# Fitting a minibinder to the strands of a hemagglutinin repeat protein

An exposed β-strand poses a double chemical problem: its backbone needs hydrogen-bond partners, while the side chains around it need neighbors of suitable shape and charge. On this target, a hemagglutinin repeat protein from Gammaproteobacteria, the site mixes glycines and leucines with charged residues.

Target sequence: MLAGRDGLSLDGGELFNGDGGRLDSQNSLSVSLGGVLHNQGGALVSEGRLTARAARLDNRGGTFSSAGALALTSQAALDNQGGRLLSDAGVTLKGASSTTAVPA

Starting minibinder, 77 residues: SSNIYGSGFKAIIEYPDNKKARLVLKRDENGRIYVKIELLVDGVPQPPKYLYQPKDEEKDASILFGKALELADKLAQ

Initially, K10, I12 and E14 in the binder's second strand paired with the backbone of target D11, S9, G7 and D6, while its first helix supplied further contacts. All structures and outcomes here are predictions from a structural model, plausible but untested by experiment.

## Round 1: D60P

Binder loop residue D60, which lay against target F16, became proline. Predicted binding was essentially unchanged, and the starting design remained the running best. Proline made no lasting contact, suggesting that the aspartate's had contributed little.

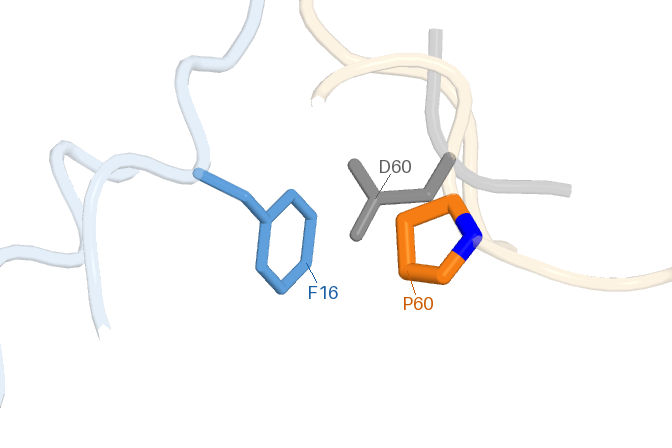
D60P beside target F16, with the old side chain gray, the new one orange and the target blue. These views use one predicted model apiece and draw its polar contacts as dashes; some don't hold up in repeat predictions, and the text doesn't count them.

## Round 2: G8R

Arginine replaced binder G8, a loop residue that grazed target D11. Predicted affinity stayed about level, so glycine was retained. Arginine only brushed target D11 and G12, apparently finding no useful partner for its charge.

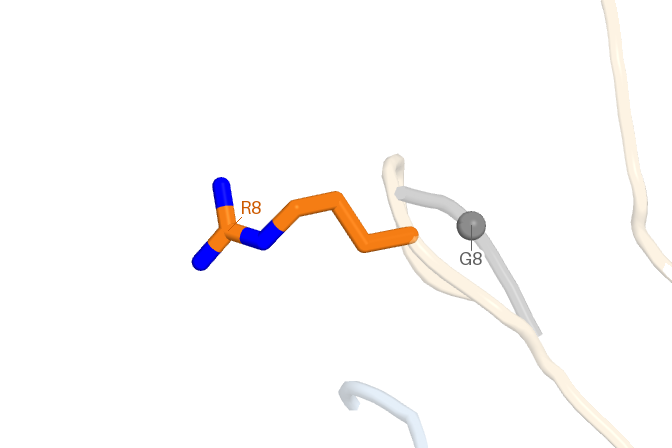
G8R, with no target residue near enough to be drawn.

## Round 3: D73E

In the binder's first helix, D73 formed a salt bridge with target R5. Replacing it with glutamate made predicted binding far weaker, and the binder could not be placed reliably. Since the charge was preserved, side-chain length probably mattered.

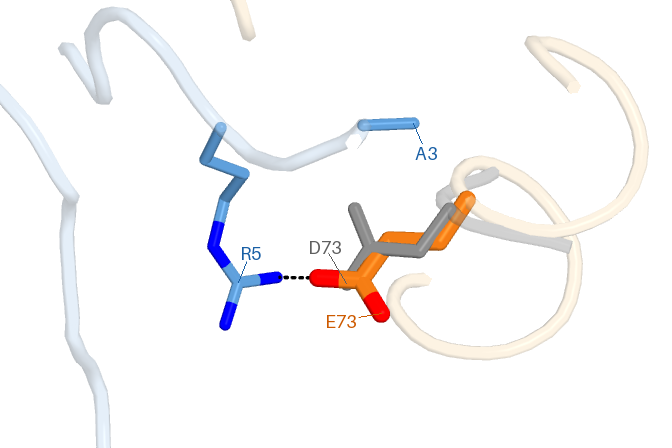
D73E with target A3 and R5.

## Round 4: I63S+D73Y

This round changed two binder helix residues: I63, which had no stable target contact, and the salt-bridging D73. The pair was far inferior by the score, with no trustworthy binding arrangement. Losing the charge is a plausible cause, although serine may also have disturbed the helix.

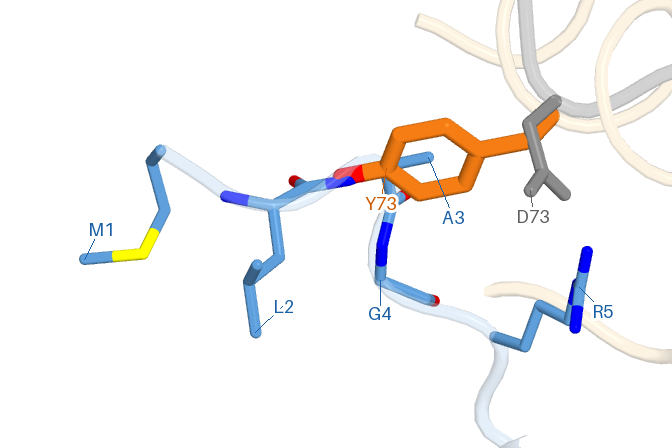
D73Y laid onto the earlier pose, with target M1, L2, A3, G4 and R5.

## Round 5: P16Y+L69H

Binder P16, in the second strand, rested on target D6, while helix residue L69 skimmed target R5, L8 and L23. With tyrosine and histidine in their places, the modelled interaction got much weaker. The complex was too uncertain to implicate either replacement.

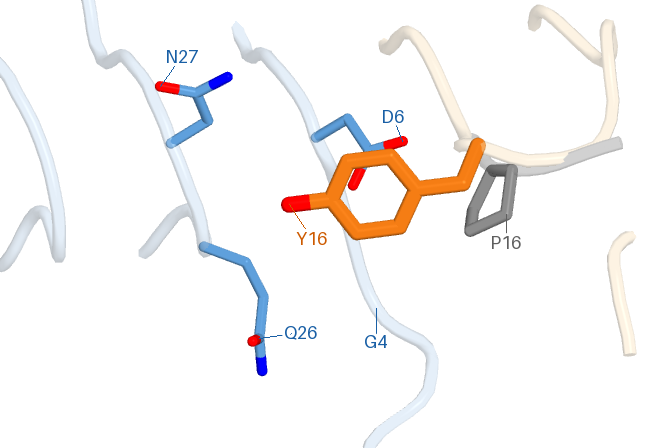
P16Y laid onto the earlier pose, with target G4, D6, Q26 and N27.

## Round 6: G6M

Methionine replaced G6, a residue of the binder's first strand with no persistent target contact. Predicted affinity was far higher, making this the running best.

Methionine nestled against target L10, G12 and L15, and the binder shifted. Its I4 now met target L23, and its Y5 gained packing and backbone pairing with target F16, while its F9 and S62 lost some packing. Covering the leucines with a flexible, nonpolar side chain probably anchored the first strand.

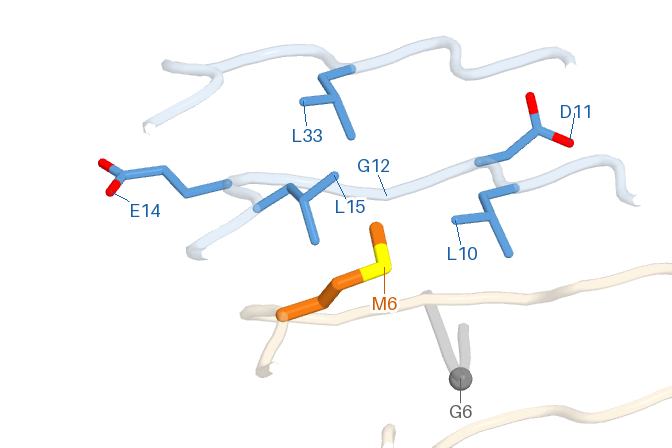
G6M with target L10, G12, L15 and neighbors, the old binder laid onto the new pose.

## Round 7: A11L

Binder A11, in the second strand, lightly touched target S9 and L10. With leucine there, predicted binding was weaker than for the G6M design. Leucine did press against target L10, but its bulk may have crowded the paired strands.

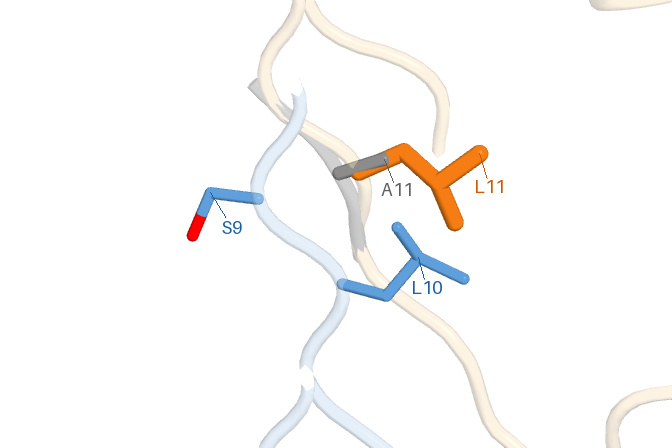
A11L with target S9 and L10.

## Round 8: G8N+E14G

Both replaced binder residues made backbone hydrogen bonds: loop G8 with target G13, and strand E14 with target D6 and G7. The variant was superior by the score and became the running best.

Binder G14 kept its pairing, whereas N8 only grazed target D11, G12 and G13. Binder M6 gained packing on target D11, and binder P16 loosened from target D6. Removing a negative charge near that aspartate may have helped, but neither replacement was tested alone.

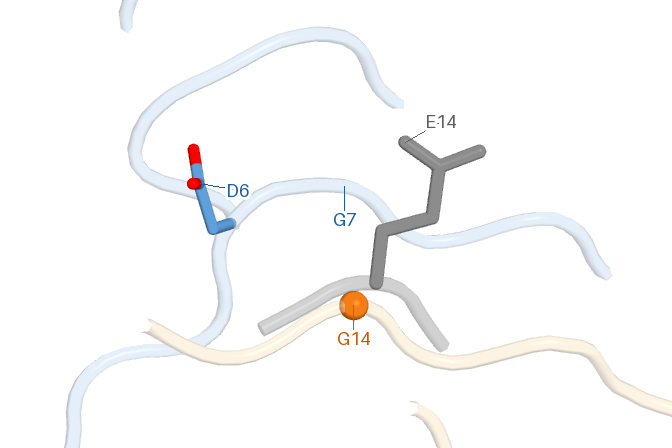
E14G with target D6 and G7.

## Round 9: D73I

Isoleucine took the place of binder D73, still the partner of target R5. Predicted affinity was far lower. Isoleucine merely brushed target L2 and A3, and target R5 lost both its salt bridge and its packing with binder I13. The aspartate likely helped position that arginine.

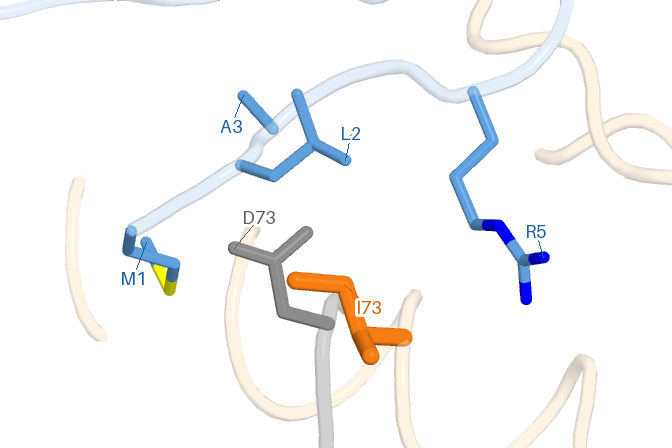
D73I with target M1, L2, A3 and R5.

## Round 10: M6W

Binder M6, lying across target L10, D11, G12 and L15, became tryptophan. The modelled interaction got far weaker. Tryptophan settled on target E14 instead, and the binder shifted, separating its I4 and Y5 from target L23 and F16. The rigid ring was probably too large for methionine's niche.

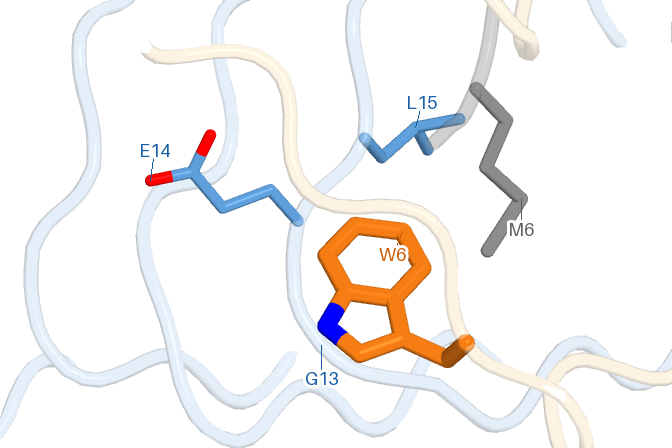
M6W with target G13, E14 and L15, the old binder laid onto the new pose.

## Round 11: A11S

Serine replaced binder A11, which had only glancing contact with target S9 and L10. Predicted binding was much weaker. Serine sat against target L10, perhaps burying a hydroxyl without a partner. Together with A11L, this suggested a need for something both small and nonpolar.

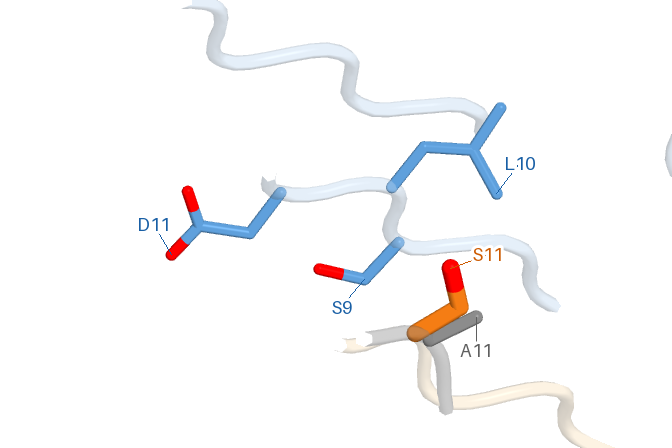
A11S with target S9, L10 and D11.

## Round 12: S7K+G14E

Binder S7, in the first strand, paired with target G13 and E14, and its hydroxyl also bonded to the latter's backbone. Binder G14 paired with target D6 and G7. Introducing lysine and restoring glutamate gave a design inferior by the score. Backbone pairing survived at both positions, so the lost hydroxyl bond, renewed repulsion from target D6, or both may have been responsible.

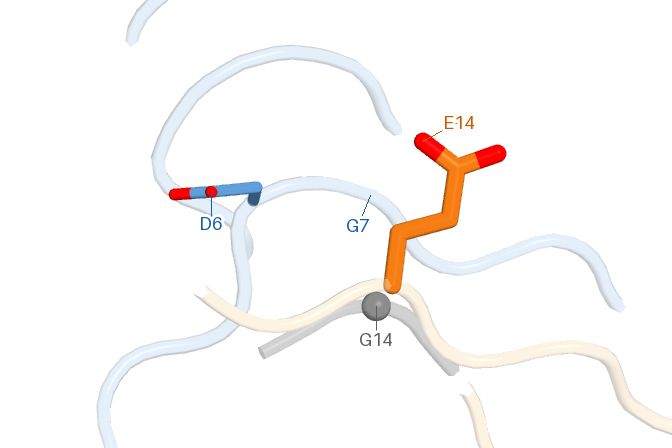
G14E with target D6 and G7.

## Round 13: N8Q+P16H

These replacements involved two loosely engaged binder residues: N8, near target D11, G12 and G13, and P16, near target G4 and D6. Predicted affinity was lower. Glutamine gained a backbone hydrogen bond with target G13 and histidine stayed as peripheral as proline, so the contacts do not explain the decline.

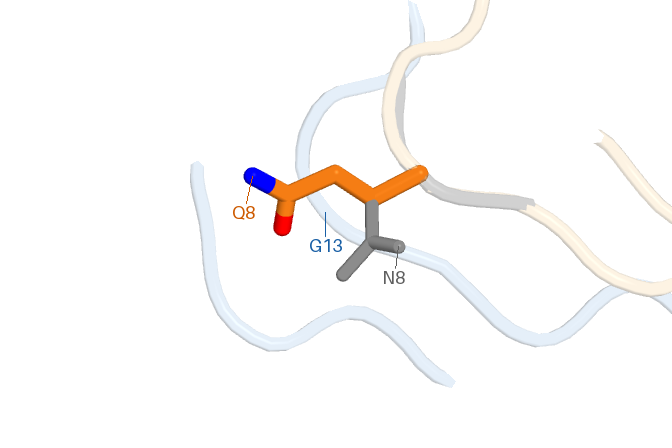
N8Q with target G13.

## Round 14: Y5R

Binder Y5, a first-strand residue that leaned on target F16 and paired with its backbone, became arginine. The modelled interaction got stronger, and this became the running best.

Arginine preserved both contacts, while binder I4 reached target N17 and binder M6 lost its packing on target D11. Arginine can interact favorably with aromatic rings, and its charge may also have suited this acidic site.

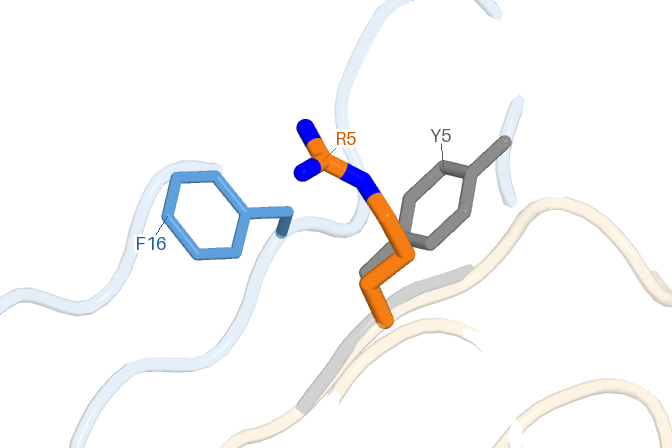
Y5R with target F16.

## Round 15: G14H

Histidine replaced binder G14, the backbone partner of target D6 and G7. Predicted binding hardly changed, and glycine stayed. Histidine kept the pairing and added packing on both residues, but binder Y15 lost a hydrogen bond to target D6, possibly offsetting the gain.

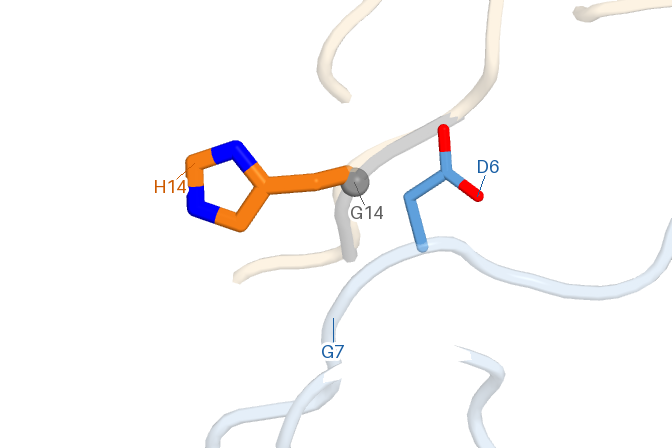
G14H with target D6 and G7.

## Round 16: N3G+F65Y

Binder loop residue N3 skimmed target F16, and helix residue F65 rested on target L10. With glycine and tyrosine substituted, the design was far inferior by the score. Glycine made no stable contact, tyrosine moved to target L15 and L23, and binder I4 lost its hold on that L23. Either the added hydroxyl or a looser loop could have disrupted the nonpolar cluster.

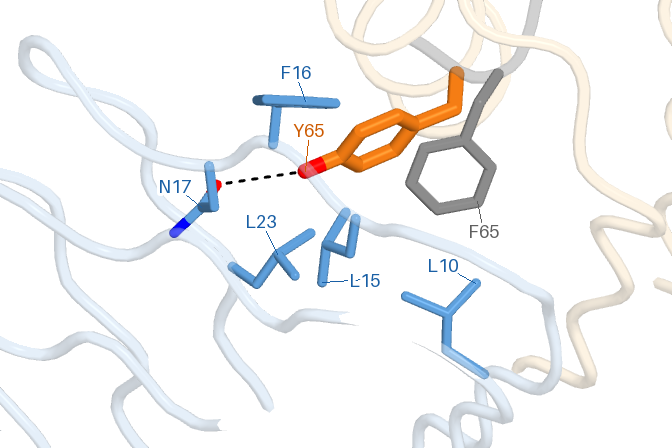
F65Y with target L10, L15, F16, N17 and L23.

## The final design: Y5R+G6M+G8N+E14G

The overall best came from round 14, with a confidently modelled interface and far stronger predicted binding than the starting design.

Final sequence: SSNIRMSNFKAIIGYPDNKKARLVLKRDENGRIYVKIELLVDGVPQPPKYLYQPKDEEKDASILFGKALELADKLAQ

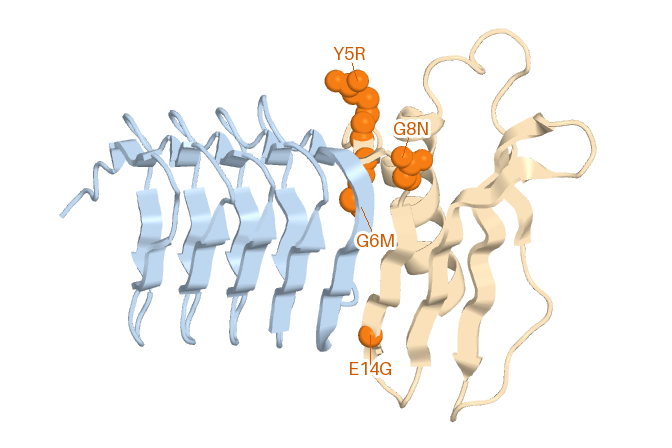
The final complex, with the target pale blue, the binder pale orange and side chains that differ from the start as orange spheres.

## What this target wants from a binder

The predictions favor two binder strands pairing with the target backbone, through positions 5 and 7 and positions 10, 12 and 14. Nonpolar binder side chains cover the target's leucines: M6 on L10 and L15, I4 on L23, I13 on L8 and F65 on L10.

Single replacements give the clearest guidance. On the binder, they favor flexible methionine at 6, small alanine at 11, arginine at 5 beside target F16, and aspartate at 73 opposite target R5. Paired replacements suggest, less firmly, keeping binder S7 and F65 and leaving position 14 uncharged.

The models argue against a bulky ring at binder position 6, extra size or polarity at 11, and even a conservative replacement of D73.